Binding a helical patch on a LIM domain protein

A tryptophan stands out from a helical surface otherwise rich in alanine and threonine on the target, a LIM zinc-binding domain-containing protein from Obtectomera. Arginines lie nearby, and an acidic loop borders the site. The binder is a helical miniprotein of 93 residues. All structures here are computed, and every verdict on whether a mutation helps, harms or spares binding comes from calculation rather than experiment.

Target sequence: MYFFVERKTCKSCGCDRLQHSVYHEELVSVRDRLGLRNNRTNSYDNSLPGLTAKQTELYFSSLADRTPTLGGATGQAAWRAWRTRALAVQLPQQDLSLAHCKHIDDAHRKHYEDFVAARNEIALDIGVALQHYGQALDCMGCSKSIRNGGMAVQAPKISEEAYFHPACFTCSECDELLVELAYCTLDGRLFCVRHYSEQLKPRCHSCDEVCT

Starting binder sequence: MSKESREEIIERRRKILYRVVKRFFRDELGVDPEEYDPLINEITLTFVALMRGTPEDELADFAFETLMLMKDAGDAEELMKEFDEEVERERRR

Co-folded model of the target and the binder:
């Protein structure tokens, strides 16, 4: 229920006055304690698992050529806060588990469960961040090379040779960076879970659940 | 399609974000934003990179929410403290 308040794209919902002050106070505090406050005591808490401190810094530096500060304190603080919201948007709990669906009727529970299970088996994966050594690889996102010693993200569910610059590891629908490197593949392209689901099923703008 | 160049789109988004960050420093952090303009610009450019896929009509709200998360986590205060210390070091030179 990330900001159960009004979604800007849902006119039919109009949802009460969901942009009221409750929006800022309660959801932000819960998300901060679960994601950001624990991570502040360790500068690498929001870091990708399996990277050294230097590789983590290099990864953040490579997310934006125009924003070298992403590897510094400002960038990491902004990343942690951005990450909290991006998890709720890209990985909405109602797309992950039937337990978080409020509006699916009993007649459609099996269809929902089959959809989620198939997505998780066929399309859903976690990208692997790594420092690349050797001959330059072609980024699947921009077709430019990933240099020797540069950071890359591998997307094995697309193919064993699917590599991306960190800044190119984005959803094909919304162009947002894929938070936690969580992706779904469809026709060799990357999607966040939200937009993968929307490629296959319509979404109800009132309740933000996929229609089964 | 659009008559507008990619650079013009990025600059419009940067201006939206800068206004939100500057207002946040004034209104929520209670400081003179002119004294923190380099830090405000750093945050703005970071948001340009992180929010490149956010629709323009959601950009200000997303940025504000992100700033509130940074404030609630104490990160905004720590960034200002580090900025103030750097300014003081520069004056001692």
């Amino acid at each position: 229920m990330y900001f159960f308040v009004e979604r800007k794209t849902c006119k039919s919902c109009g949802c009460d006055r969901l942009q009221h002050s409750v929006y800022h106070e309660e959801l932000v505090s819960v998300r901060d304690r679960l994601g950001l406050r624990n991570n502040r005591t360790n500068s690498y808490d929001n870091s990708l698992p399996g990277l050294t401190a230097k590789q983590t810094e290099l990864y953040f530096s490579s997310l934006a050529d125009r924003t070298p500060t992403l590897g510094g304190a400002t960038g990491q603080a902004a990343w942690r806060a951005w990450r909290t919201r991006a998890l709720a948007v890209q990985l909405p709990q109602q797309d992950l588990s039937l337990a978080h669906c409020k509006h699916i009727d009993d007649a459609h529970r099996k269809h929902y469960e089959d959809f989620v299970a198939a997505r998780n088996e066929i399309a859903l994966d976690i990208g692997v961040a790594l420092q690349h050594y050797g001959q330059a690889l072609d980024c699947m996102g921009c077709s430019k090379s990933i240099r020797n010693g540069g950071m890359a993200v591998q997307a094995p569910k697309i193919s064993e040779e699917a590599y991306f610059h960190p800044a190119c590891f984005t959803c094909s629908e919304c162009d947002e960076l894929l938070v936690e490197l969580a992706y779904c593949t469809l026709d060799g392209r990357l999607f966040c879970v939200r937009h993968y689901s929307e490629q296959l099923k319509p979404r109800c703008h009132s309740c933000d659940e996929v229609c089964t | 399609m659009s008559k507008e160049s990619r650079e013009e789109i990025i600059e419009r988004r940067r201006k939206i974000l800068y206004r939100v960050v500057k207002r946040f420093f004034r209104d929520e952090l209670g400081v003179d934003p002119e004294e923190y303009d380099p830090l405000i610009n750093e945050i703005t450019l970071t948001f340009v990179a992180l929010m490149r896929g956010t629709p323009e009509d959601e950009l200000a709200d997303f940025a504000f929410e992100t700033l509130m998360l940074m404030k609630d986590a104490g990160d905004a205060e720590e960034l200002m403290k580090e900025f103030d210390e750097e300014v003081e070091r520069e004056r001692r030179r």

In the starting model, binder L50, on helix 2, nestles among the tryptophan, W82, and target L70, A78 and W79. Binder helices 3 and 4 cover the neighbouring alanines and reach target R80 and R85, while the loop after helix 2 meets target D175 and E176. All mutations are in the binder. Each mutant is built on and compared with the reference, the best design up to that point.

With L69I and D72E, both on helix 3, predicted affinity is essentially unchanged. The isoleucine keeps the leucine's contacts with target A81 and T84 and adds Y23 and R85, while neither acid at position 72 engages the target steadily. The binder moves, and its E42 leaves target T69. The starting design remains the reference.

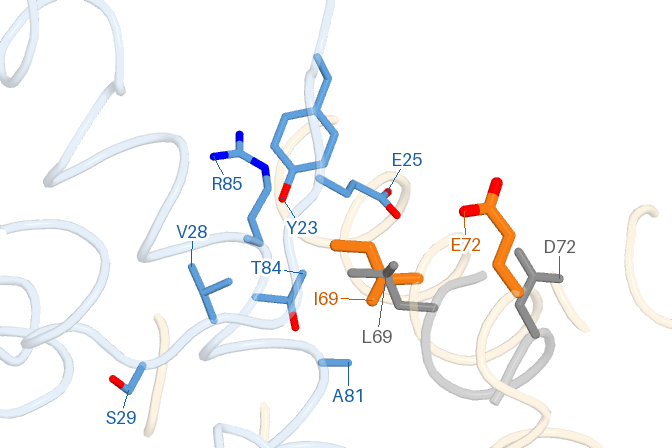
L69I and D72E near target Y23, A81, T84 and R85, with old side chains in gray, new ones in orange and target residues in blue. Each close-up shows one of several predicted models, with close polar atoms joined by dashes; some don't hold up in repeat predictions, and the text doesn't count them.

E42S with D75M is predicted to destabilize the complex severely, and no reliable binding arrangement emerges. In the reference, binder E42 on helix 2 hydrogen-bonds to target T74, and binder D75 on helix 4 forms a salt bridge with target R80. Serine is probably too short for the first role and methionine lacks the charge for the second, but their effects cannot be separated.

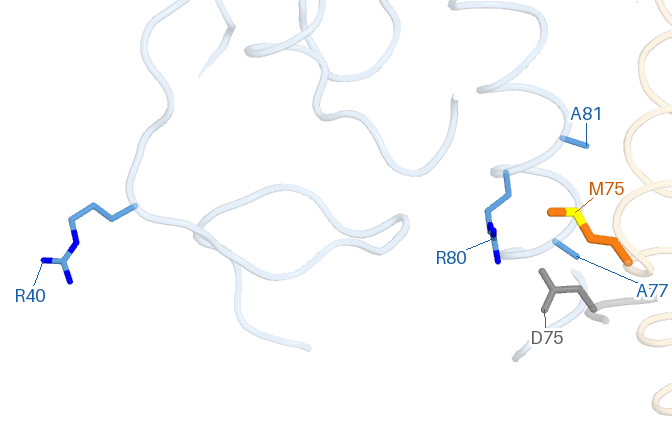
D75M beside target A77, R80 and A81.

When E42D is made alone, the modelled interaction gets weaker. The aspartate still touches target T74 but loses the hydrogen bond to it and the contact with target T69, and the binder settles differently. Since the charge is the same, the glutamate's extra reach appears to matter.

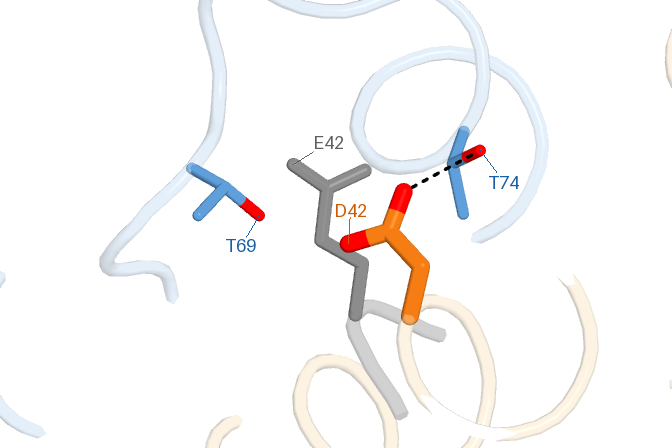
E42D with target T69 and T74.

Pairing E42S with D72H makes the modelled interface deteriorate sharply, leaving the binder's placement uncertain. Binder D72 has no persistent contact to lose, so suspicion falls on the removal of the glutamate that bonds to target T74, although the histidine may contribute.

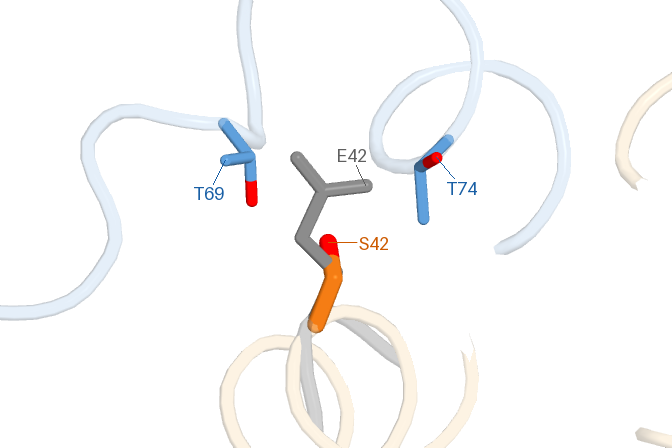
E42S shown against target T69 and T74.

Predicted affinity falls with M51Y and E65Q, and again the complex cannot be modelled with confidence. Binder M51, in the loop, only grazes target W82 and E176, whereas binder E65 on helix 3 hydrogen-bonds to target Y23 and pairs with R85. Either the neutral glutamine or the bulky tyrosine could be responsible.

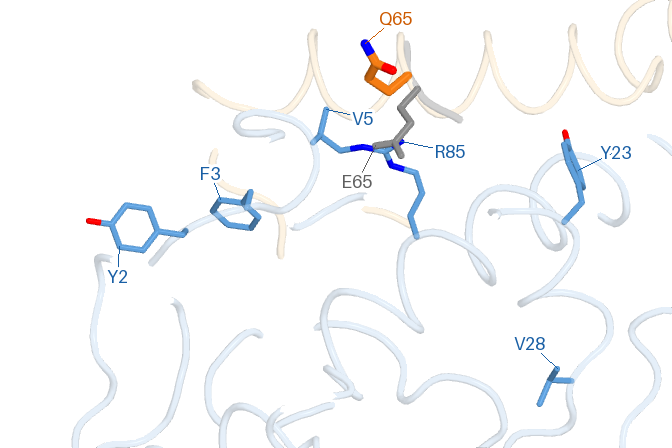
E65Q near target Y23 and R85.

L45H, D72Y and D75W together make the modelled interaction much weaker, with no dependable structure to inspect. Binder L45 on helix 2 merely brushes target T67, and D72 has no regular partner. The clearest sacrifice is the salt bridge from binder D75 to target R80, though three new rings might also crowd the interface.

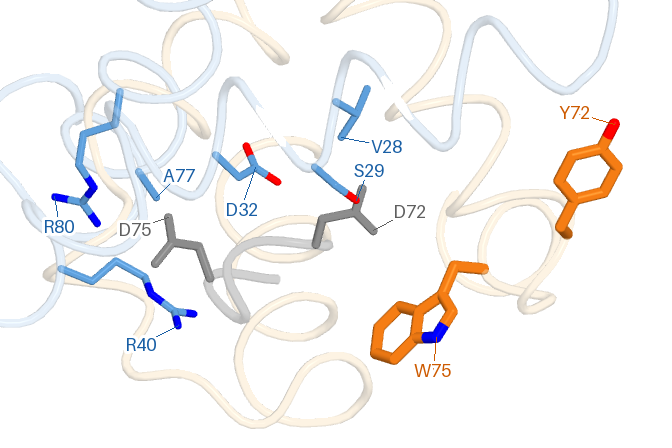
D72Y and D75W with target V28, S29, A77 and R80.

The single mutation M70W lowers predicted affinity steeply and leaves no trustworthy binding mode. The binder's methionine, on helix 3, lies against target A77 and A78. Such small side chains let the helices approach closely, probably leaving room for a flexible chain but not a rigid indole.

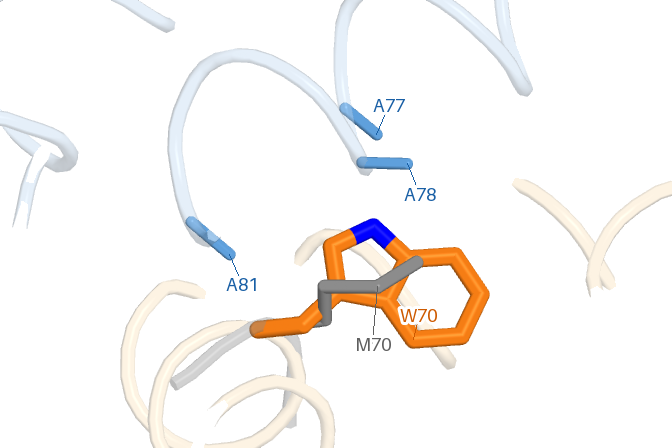
M70W facing target A77, A78 and A81.

With T46S, R52Q and E82M, the modelled interface improves. On helix 2, binder S46 touches target P68, where the threonine bonded to target T69 and rested on A78. In the loop, binder Q52 gives up the arginine's salt bridge with target D175 and bonds to the backbone of target D65. On helix 4, binder M82 makes a nonpolar contact with target A73, which the glutamate hardly reached. The whole binder also shifts, so no one mutation can claim the gain. This mutant becomes the reference.

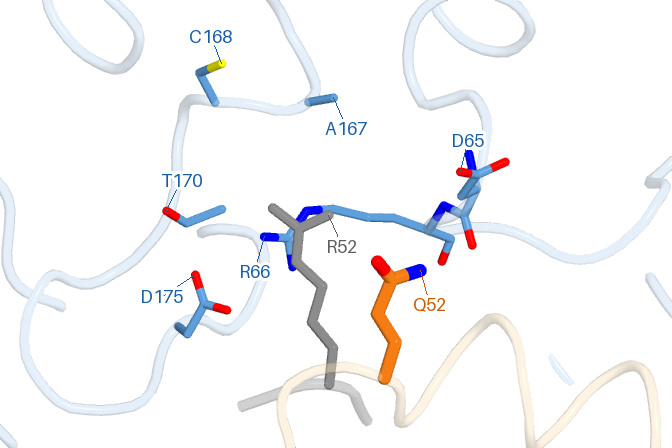
R52Q among target D65, R66, A167 and D175.

Adding T66V, L69D and D75E is predicted to destabilize the complex greatly, and the binder finds no convincing position. In the reference, binder T66 on helix 3 sits against target A81, binder L69 touches target Y23, H24, A81, T84 and R85, and binder D75 pairs with target R80. With all three altered, the cause is unresolved.

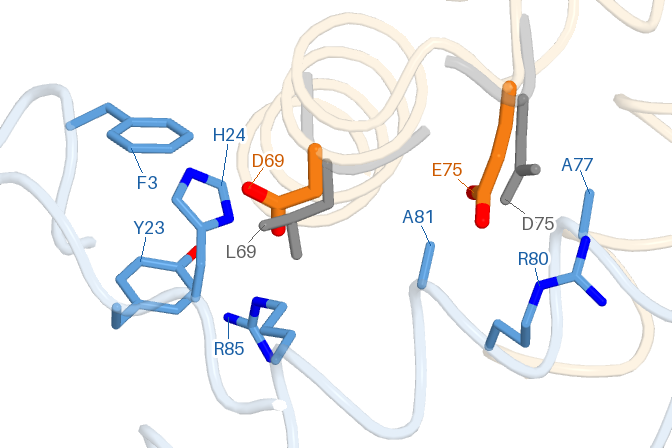
L69D and D75E near target Y23, H24, R80 and R85.

For L69D by itself, predicted affinity rises. The aspartate trades the leucine's broad packing for a salt bridge with target R85, which suggests that complementing this arginine is worth more than covering it. The binder also repositions, bringing its E42, L45 and S46 to target T69. The preceding loss therefore seems to stem from T66V, D75E or the combination. L69D is carried into the reference.

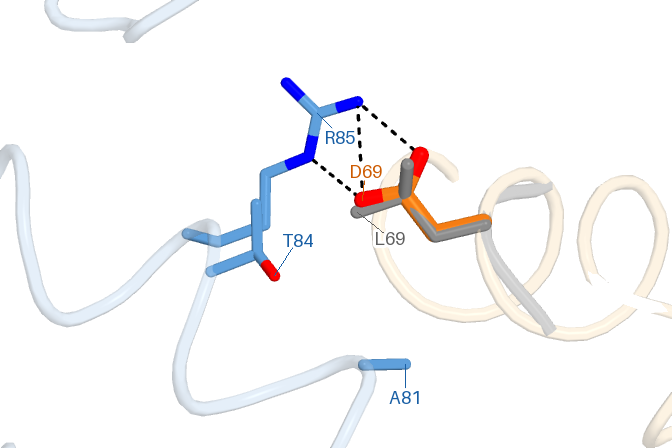
L69D beside target A81, T84 and R85.

L79I, on helix 4, weakens the modelled interaction. The leucine spans target A73 and T74, but the isoleucine keeps only T74, and binder E42 loses its hydrogen bond to that threonine. Branching closer to the backbone seems to fit this spot less well.

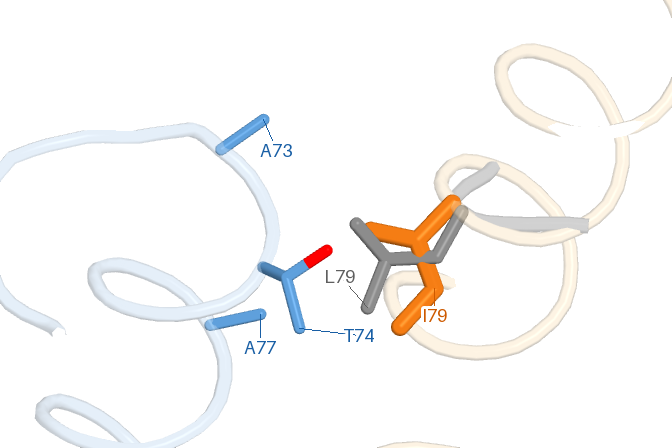
L79I against target A73, T74 and A77.

The combination of L39I, G53S and D75L makes the modelled interface deteriorate markedly. Position 39, on helix 2, remains marginal to target T74. In the loop, the serine touches target E176 but lacks the glycine's backbone hydrogen bond to it, and binder L75 lies against target R80 with no charge to offer. Either lost polar interaction could explain the decline.

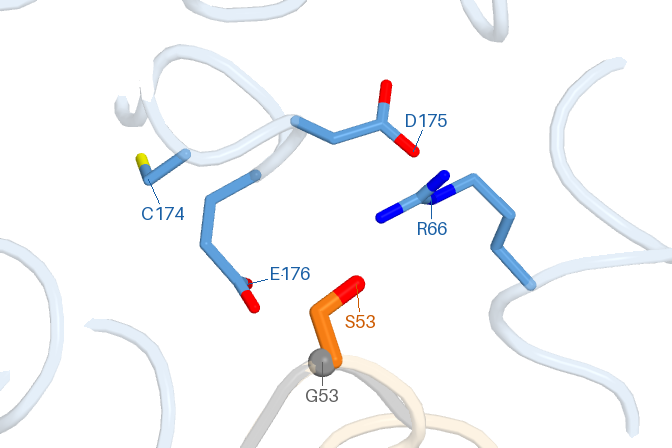
G53S beside target C174, D175 and E176.

Q52R with A76L is predicted to stabilize the complex. The glutamine has by now only slight contact with the target, whereas the restored arginine forms a salt bridge with target D175 and hydrogen bonds involving the backbone at D175 and E176. Binder position 76, on helix 4, has no lasting contact before or after, yet nearby binder A73 and D75 now engage target Y44. The leucine may thus help indirectly. Both mutations enter the reference.

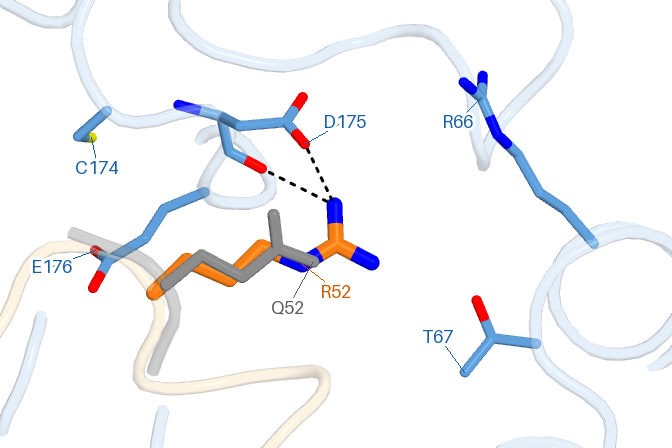
Q52R with target R66, D175 and E176.

With S46A, T66L and L79F, predicted affinity falls. Binder position 46 stays in light contact, while binder L66 adds target W82 and binder F79 adds target V5 and A77. However, the binder moves, its M51 leaves target W82, and its R52 loses the salt bridge with target D175. The larger side chains may gain local contact at the expense of overall fit.

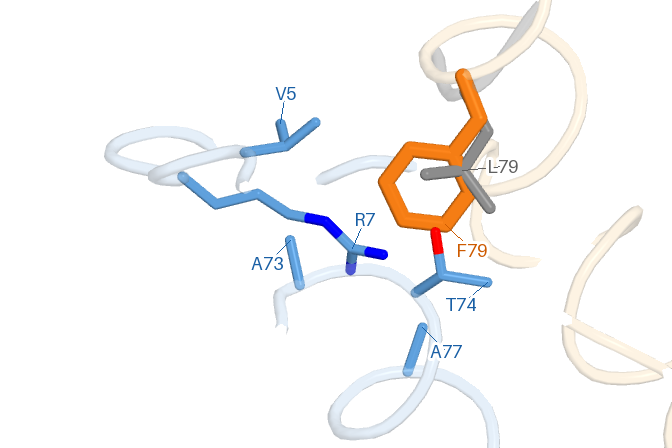
L79F near target V5, A73, T74 and A77.

The modelled interaction gets weaker with D75W and L79H. The tryptophan lies across target A77, R80 and A81 but forfeits the aspartate's salt bridge with R80 and hydrogen bond to target Y44. The histidine retains the leucine's contacts and bonds to target T74, while binder I43 and M82 lose their hold on target T74 and A73, respectively. The new contacts apparently do not repay these losses.

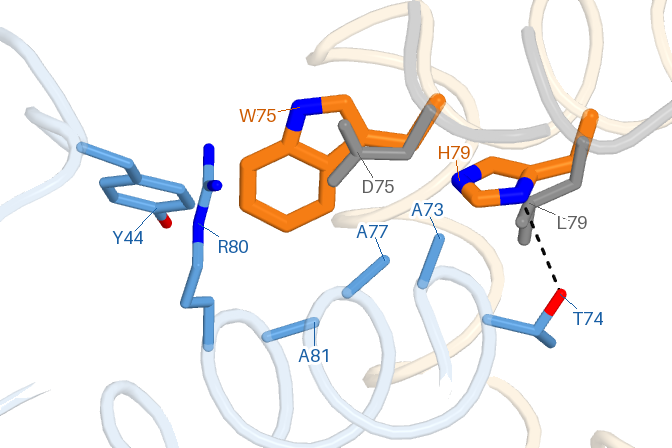
D75W and L79H with target Y44, T74, A77 and R80.

R52Y leaves predicted affinity about where it was. The tyrosine rests against target R66, D175 and E176 without the arginine's salt bridge or hydrogen bonds. Packing by a large side chain seems able to substitute for charge pairing here. The reference keeps R52.

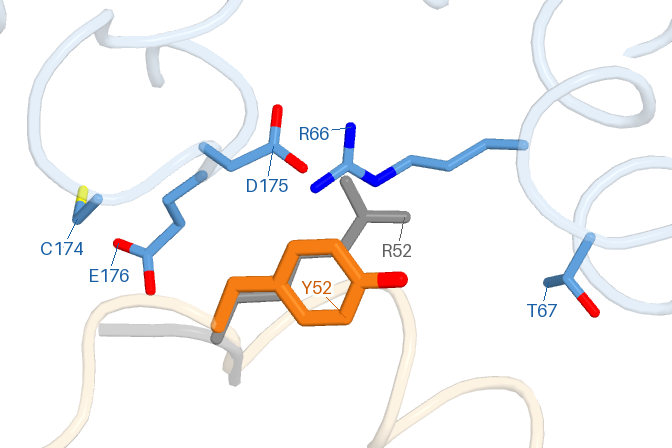
R52Y alongside target R66, D175 and E176.

Together, L39T, S46N and G53N are predicted to destabilize the complex. Binder T39 loses the leucine's faint contact with target T74, binder N46 presses on target A78 where serine sat loosely, and binder N53 bonds to the backbone of target D175 instead of to E176. Binder L45, L50 and M51 also part from target T69, L70 and W82, respectively, so the larger residues at 46 and 53 may disturb the seating of helix 2.

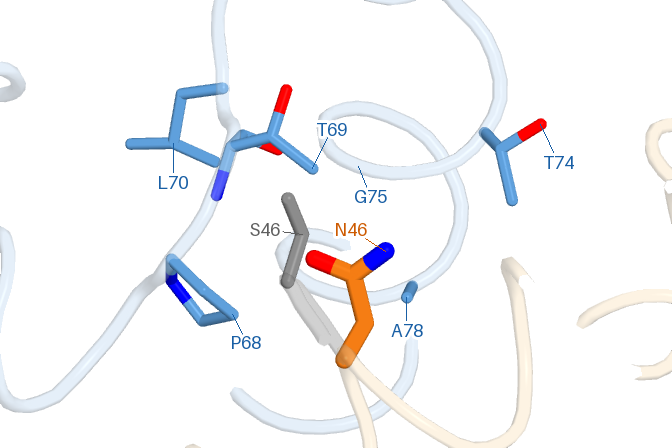
S46N among target T69, L70, T74 and A78.

L50M causes a large fall in predicted affinity. Methionine keeps the contacts with target A78, W79 and W82, including the hydrogen bond from its backbone to W82, but misses target L70. Farther away, the binder releases target Y44. Leucine's branched tip probably fills this hydrophobic pocket better, though the contacts only partly explain so large an effect.

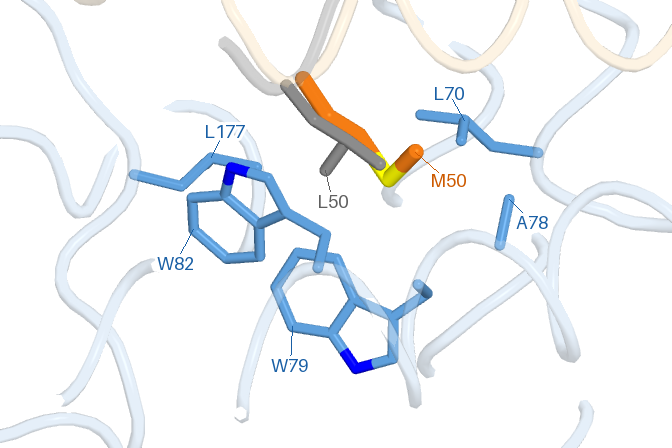
L50M surrounded by target L70, A78, W79 and W82.

The best design overall is the reference established by Q52R and A76L. With its arginine restored, it differs from the start by T46S, L69D, A76L and E82M. Its predicted binding is far stronger than that of the starting design, and its interface is modelled with confidence.

Final binder sequence: MSKESREEIIERRRKILYRVVKRFFRDELGVDPEEYDPLINEITLSFVALMRGTPEDELADFAFETLMDMKDAGDLEELMKMFDEEVERERRR

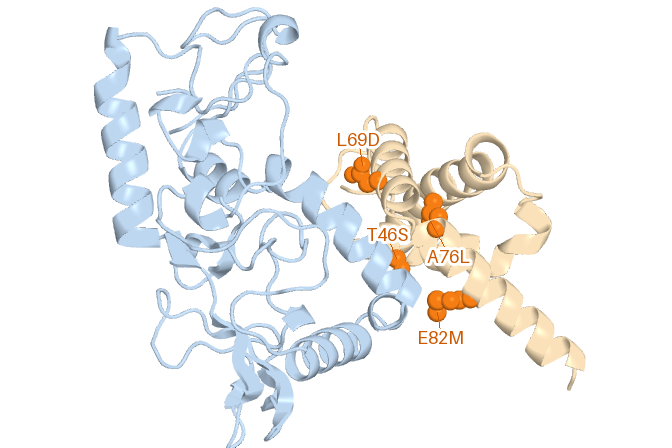
The final complex, with the target in pale blue, the binder in pale orange and side chains that differ from the start as orange spheres.

The predictions favor a closely fitted nonpolar centre. Binder position 50 prefers leucine for the pocket of target L70, A78, W79 and W82, with binder F62 also covering W82. Methionine suits binder position 70, over target A77, A78 and A81, and leucine suits binder position 79, against target A73 and T74. Tryptophan at 70 is best avoided, as are even the conservative exchanges L50M and L79I.

Around that centre, the predictions favor acidic binder residues: E42, long enough to bond to target T74, D69 and probably E65 facing target R85, and D75 between target R80 and Y44. Every mutant lacking D75 fares worse, although it is never changed alone. Binder position 52 accepts arginine or tyrosine against target D175 and E176. On less direct evidence, small residues are the safer choice at binder positions 46, 53 and 66, where added bulk may bring new contacts but accompanies weaker predicted binding.